# Design review: a nanobody against a Sphingobacteriaceae response regulator receiver domain-containing protein

Target sequence: MEKIIYVVEDNIDISELIIIILKDAGFQVNAAATVDGFYKLLETRMPDLILLDIMLPDGNGVEVCNDLKQKKAFRNVPLILMSAHAKMSVIARECPANDFIAKPFDIFELTDKVNVQLAS

Starting nanobody, numbered sequentially: QVQLVESGGGLVQPGGSLRLSCAASGFTFKYWAMNWVRQPPGKGLEWVSDISSHLDTTTYADSVEGRFTIIRDNDKKMVYLQMTSLKTEDTAVYYCARGDPVPPGRGNLDGLDYEGQGTQVTVSS

Predicted complex (target, then binder):
Amino acid sequence: MEKIIYVVEDNIDISELIIIILKDAGFQVNAAATVDGFYKLLETRMPDLILLDIMLPDGNGVEVCNDLKQKKAFRNVPLILMSAHAKMSVIARECPANDFIAKPFDIFELTDKVNVQLAS
Amino acid sequence: QVQLVESGGGLVQPGGSLRLSCAASGFTFKYWAMNWVRQPPGKGLEWVSDISSHLDTTTYADSVEGRFTIIRDNDKKMVYLQMTSLKTEDTAVYYCARGDPVPPGRGNLDGLDYEGQGTQVTVSS
């Protein structure tokens, strides 16, 4: 079965780009533009990986990451935080995300980070 | 850190009613399913009820369906268990627990990571 990736990104252009890249790489992709939308996706199915923007219109991706990683079911689900913010080292100390990606990113950076996490 | 504080237990006669409360903190309450479980004297944990994160779905153990109602208040970060038509078999310590937002596993004990100290309900004539 194909791996399923949940993408949480409020910028429609960035979200559509991510979806195209990951579908071309052979993944199923579900996207949400909000924290609320992401939790609704979680009610339907467990993802194999989560791509999560830190800045969302209805919440903070760092908080979401912390809440999820408190739960046994999500401790082994890779979560990659996406940020345009220059202070990635500070963010890394405050949440147990599996990896981080800075925006802007290229196709190979995104697919490499996803593949590394899913190979574990 | 997740904290769950149960209250509202007590001694009640068969046929009586009680409302249990659970105050939650340390997580974004509205996104997580909440559960009641109970431990009868000398027995293991028994799942009682859950309520989904968006108040769409409630489920109940067969033994309490029709008598118990689970309620949540996202603004106050509270979950309640309204109990009516109580029986001696309902005597137990009642715990609330944070569940998972993901379906499969509703109605069982798997995936319940955090429990409070519980509140005693005693149903005795």

Every structure and outcome here is a computed prediction, not a laboratory measurement.

## The loops around target E43

The first mutant swaps binder F to Y at position 27, S to D at 53 and V to D at 102. F27 grazes target D67 and Q70, S53 hydrogen-bonds to target E43, and V102 rests against target M46. Predicted affinity falls sharply relative to the starting parent. No reliable pose emerges, perhaps because E43 repels the added carboxylates.

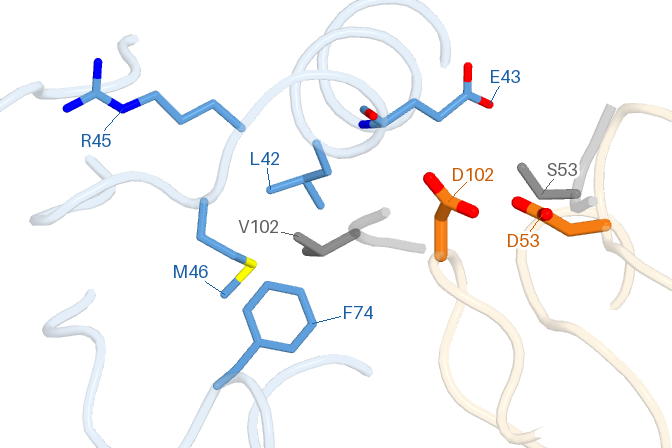
V to D at 102 and S to D at 53 (old side chains gray, new orange), with target L42, E43 and M46 (blue). Throughout, dashed lines are the polar contacts of just the one model drawn; only those that persist from model to model count as bonds in the text.

Next come F to R at position 27, W to I at 32 and H to I at 54. On the target, F27 brushes D67 and Q70, W32 contacts Y39, D67, L68 and K71, and H54 meets K40 and hydrogen-bonds to E43. These swaps render the modelled binder far less sticky. Its placement is uncertain; isoleucine may be too small to replace tryptophan.

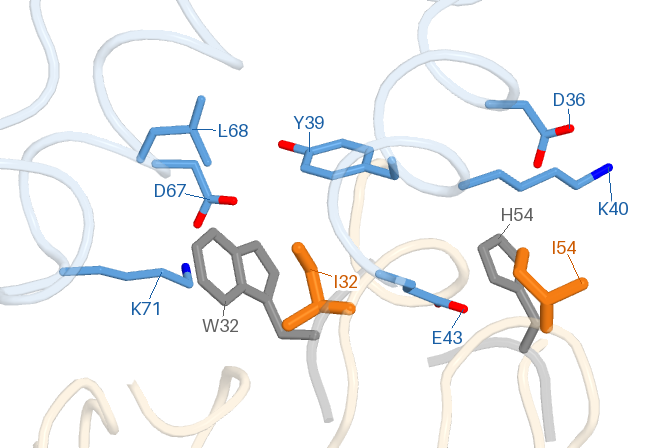
H to I at 54 and W to I at 32, with target Y39, E43 and L68.

A single swap, V to N at position 102, replaces the side chain touching target M46. The mutant likely ranks above the parent as a binder, and takes its place. N102 lies against target E43, which binder P103 releases. An amide plausibly suits this acidic neighbor.

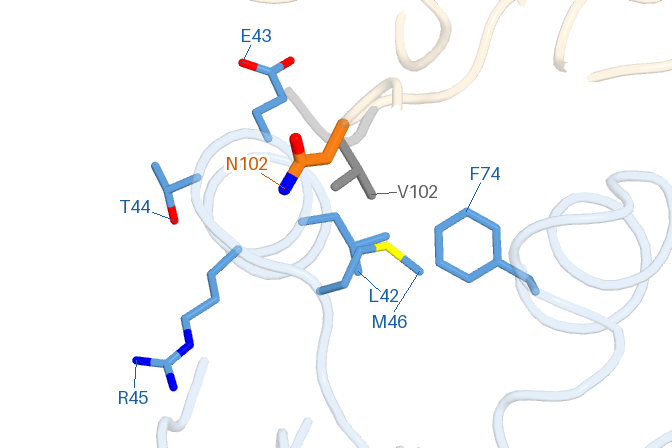
V to N at 102, with target E43 and M46.

The next swaps are T to K at position 28, H to L at 54 and D to V at 100. T28 hydrogen-bonds to target D67, H54 to target D36 and E43, and D100 pairs with target K71. The model suggests much lower affinity. No dependable pose remains, possibly because several polar contacts go at once.

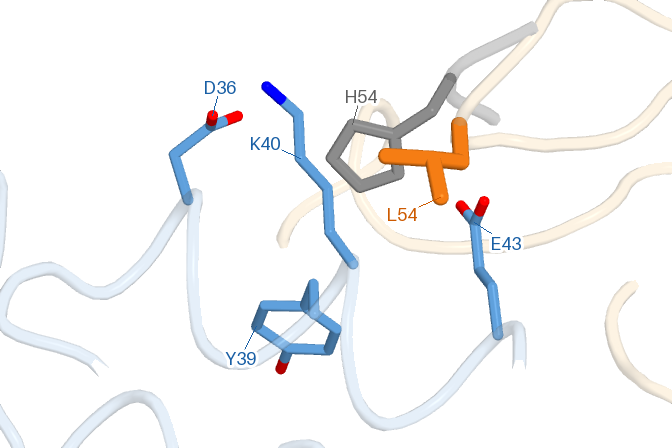
H to L at 54, overlaid on the parent's pose, with target D36 and E43.

P to L at position 103 changes a residue now without a lasting target contact. Predicted affinity decreases steeply, and the pose is unresolved. The contacts do not explain why.

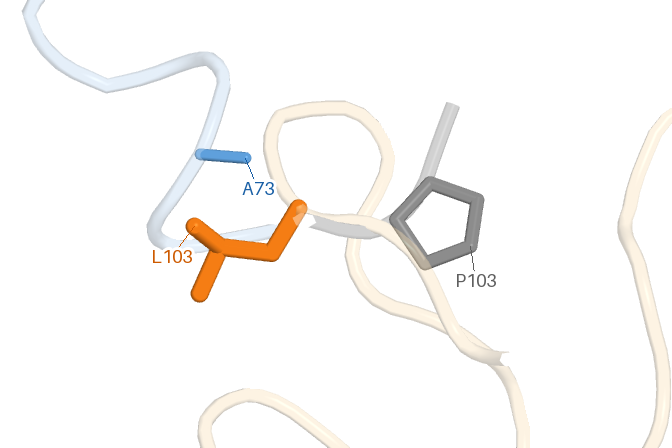
P to L at 103, overlaid on the parent's pose, with target A73.

## The surface around target Y39 and F74

This mutant combines W to I at position 32, G to E at 99 and P to H at 101. On the target, W32 spans Y39, D67, L68, K71 and F74, G99 grazes K71, and P101 sits against L42 and F74. The binder is predicted to become much less sticky. It finds no convincing pose, consistent with disrupted nonpolar packing, though no swap is isolated.

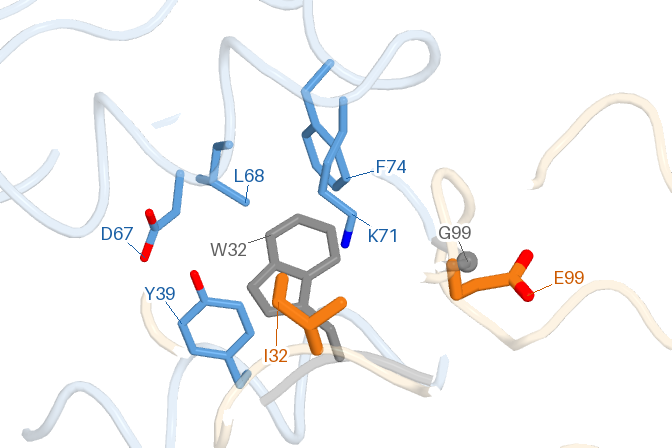
W to I at 32 and G to E at 99, with target Y39, K71 and F74.

Another carries Y to L at position 31, H to Q at 54 and R to Y at 98. Y31 covers target V35, D36 and Y39; H54 hydrogen-bonds to target D36 and E43, and R98 to target D67, Q70 and K71. It likely binds far more weakly than the parent. With no trustworthy pose, lost ring packing and lost hydrogen bonds are both plausible causes.

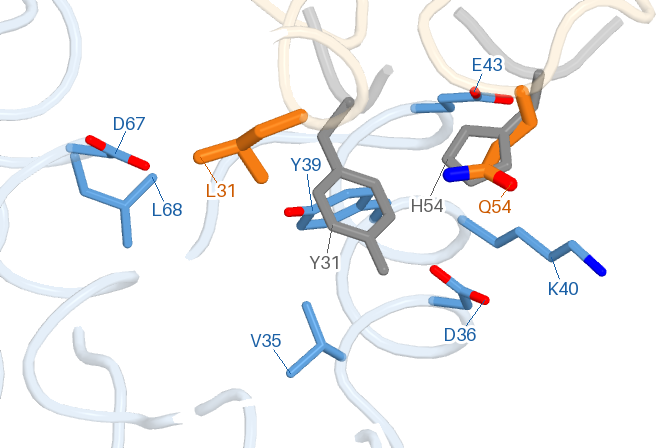
H to Q at 54 and Y to L at 31, with target V35, D36, Y39 and E43.

Next are T to F at position 28, Y to R at 31 and P to S at 101. On the target, T28 bonds to D67, Y31 covers V35, D36 and Y39, and P101 meets L42 and F74. The model puts affinity far lower than before. The pose is uncertain, and polar replacements may fit the nonpolar surface poorly.

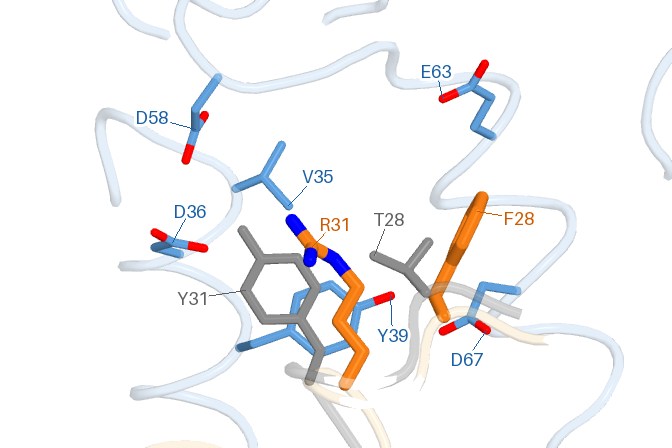
Y to R at 31 and T to F at 28, with target V35, Y39 and D67.

## The flanks at target K71 and E43

Here the swaps are S to V at position 53, G to I at 111 and D to E at 113. S53 hydrogen-bonds to target E43, while the G111 backbone and D113 carboxylate hold target K71. Expected affinity drops greatly. No clear pose forms; larger side chains might disturb the fit around K71.

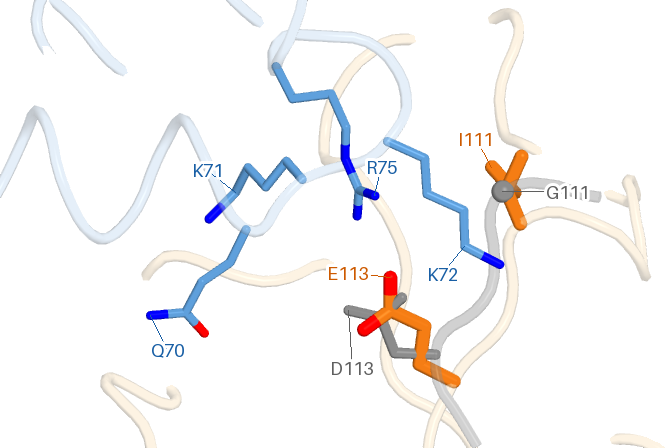
D to E at 113 and G to I at 111, with target K71 and K72.

The following mutant has H to R at position 54, R to I at 98 and N to W at 102. On the target, H54 bonds to D36 and E43, R98 to D67, Q70 and K71, and N102 touches E43. The swaps leave the modelled binder less sticky. R54 forms a salt bridge with target E43, and W102 reaches target E43, R45 and M46. However, I98 keeps only a backbone bond to target K71, and binder S53 releases E43. The losses may outweigh the gains.

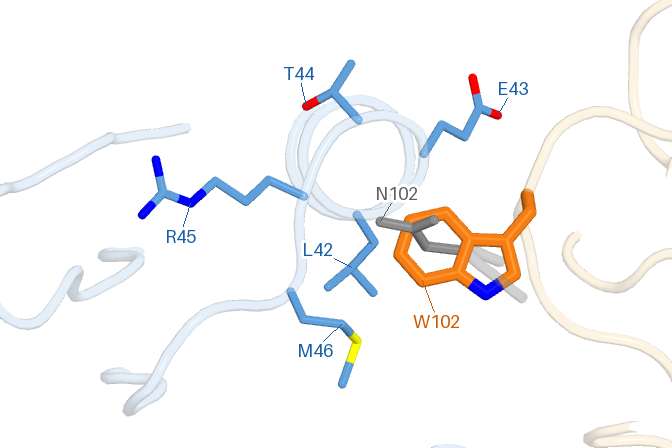
N to W at 102, with target E43, R45 and M46.

P to Y at position 101, N to D at 102 and G to Y at 111 come together. P101 contacts target L42 and F74, N102 target E43, and G111 target K71. The mutant likely ranks below the parent. The binder shifts, both tyrosines meet target A73, and D102 stays against target E43, while binder W32 leaves target Y39. The added bulk may force the move.

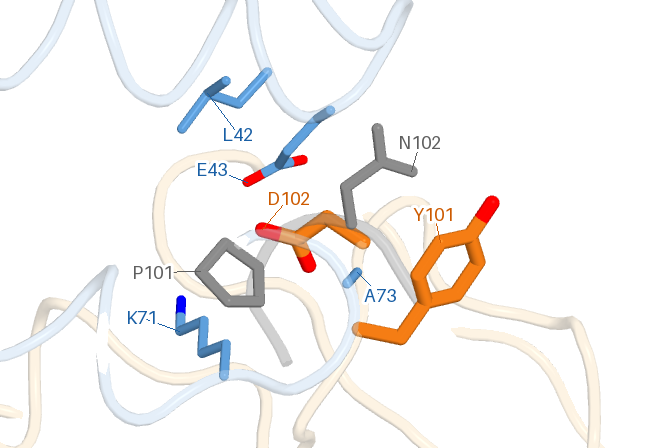
P to Y at 101 and N to D at 102, with the parent overlaid on the new pose beside target E43 and A73.

Then come G to A at position 26, S to D at 53 and D to M at 113. On the target, the G26 backbone bonds to Q70, S53 to E43, and D113 pairs with K71. The model suggests greatly reduced affinity. No pose is secure, and the missing salt bridge or repulsion from E43 could be responsible.

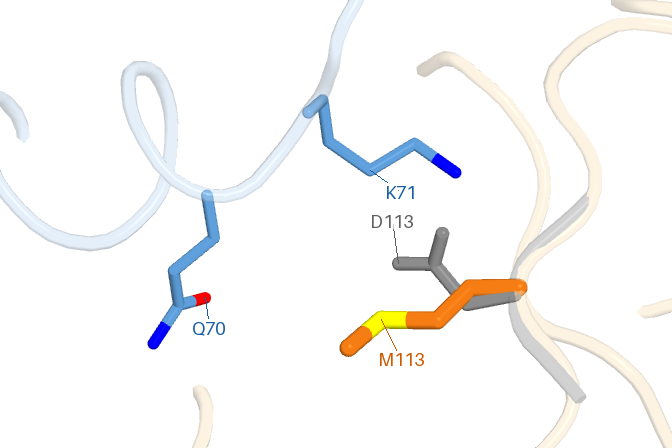
D to M at 113, overlaid on the parent's pose, with target Q70 and K71.

## The helix bearing target D67 and its surroundings

This mutant joins T to L at position 28, L to G at 55 and P to L at 103. T28 hydrogen-bonds to target D67 through backbone and side chain; the others make no persistent contact. Predicted affinity increases greatly, and this becomes the parent.

L28 keeps the backbone bond and nestles against target V64 and D67, L103 touches target E43, and G55 has no regular partner. Binder Y31 gains a hydrogen bond to target D36, while target D67 gains a hydrogen bond from binder W32 and a salt bridge with binder R98. Binder S53 and H54 lose their bonds to E43. Leucine plausibly suits the nonpolar V64, but no swap can claim the gain alone. Since L103 fares badly by itself, its effect appears to depend on context.

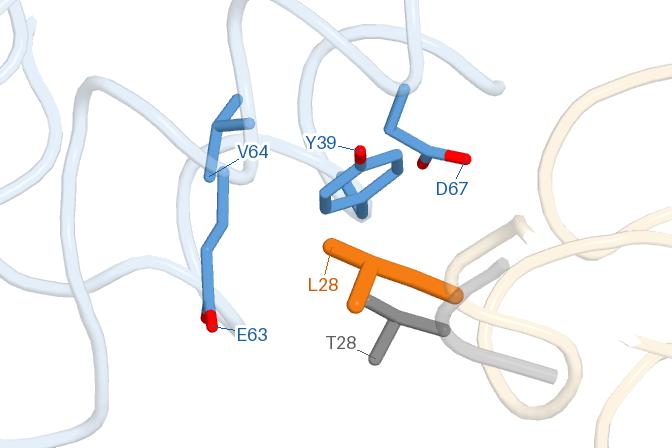
T to L at 28, with target V64 and D67.

G to E at position 111 alters a residue whose backbone bonds to target K71. The modelled binder is about as sticky as before, and the parent stays. E111 keeps that bond, which presumably needs no help from the side chain.

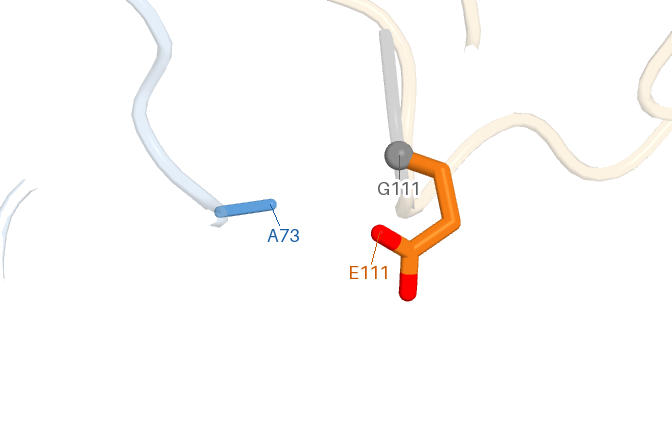
G to E at 111, with target A73.

Y to V at position 31 replaces the residue that covers target V35, D36 and Y39 and hydrogen-bonds to D36. The mutant likely ranks far below the parent. It has no credible pose, probably because valine lacks tyrosine's reach, ring and hydroxyl.

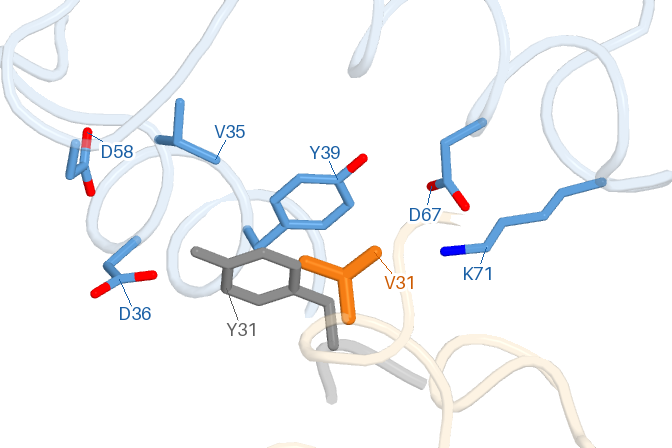
Y to V at 31, with target V35, D36 and Y39.

Another mutant combines F to Y at position 27, D to T at 100 and G to E at 111. F27 grazes target D67, D100 now lacks a stable contact, and the G111 backbone bonds to target K71. The model suggests higher affinity, and all three swaps are kept. Y27 brushes target D67 and Q70, T100 finds no steady partner, and E111 retains the backbone bond. These small differences do not explain the gain.

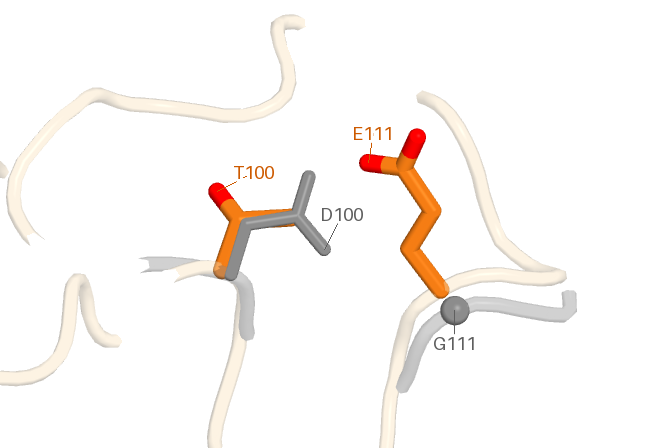
G to E at 111 and D to T at 100, with no target residue near enough to draw.

## The whole interface

The best design, predicted to bind far better than the start, carries Y27, L28, G55, T100, N102, L103 and E111.

Its sequence: QVQLVESGGGLVQPGGSLRLSCAASGYLFKYWAMNWVRQPPGKGLEWVSDISSHGDTTTYADSVEGRFTIIRDNDKKMVYLQMTSLKTEDTAVYYCARGTPNLPGRGNLDELDYEGQGTQVTVSS

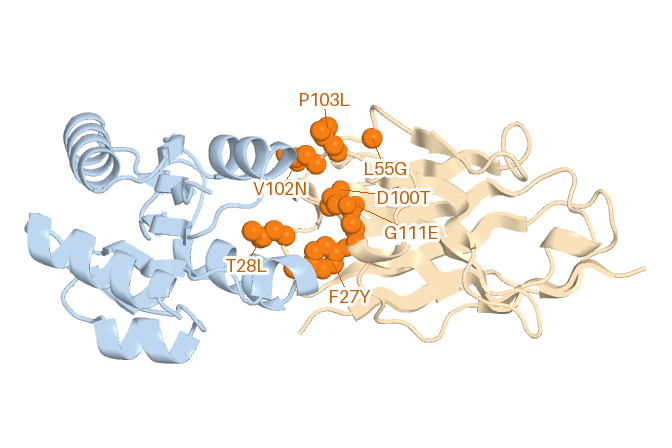
The final complex, with the target pale blue, the binder pale orange and side chains changed from the start as orange spheres.

The predictions favor aromatic binder residues at 31 and 32 around target Y39, with the clearest evidence for Y31. Beside them, they favor leucine at 28 against target V64, a compact proline at 101 against target L42 and F74, and a neutral amide at 102 by target E43. Complementary charges complete the interface: binder R98 pairs with target D67, and binder D113 with target K71, which also bonds to the backbone of glycine or glutamate at binder position 111.

The predictions disfavor shrinking binder Y31 or introducing L103 alone. On weaker evidence from combined swaps, they also disfavor shrinking W32, placing an acid at 53, putting bulky hydrophobic residues at 111, and replacing R98, P101 or D113.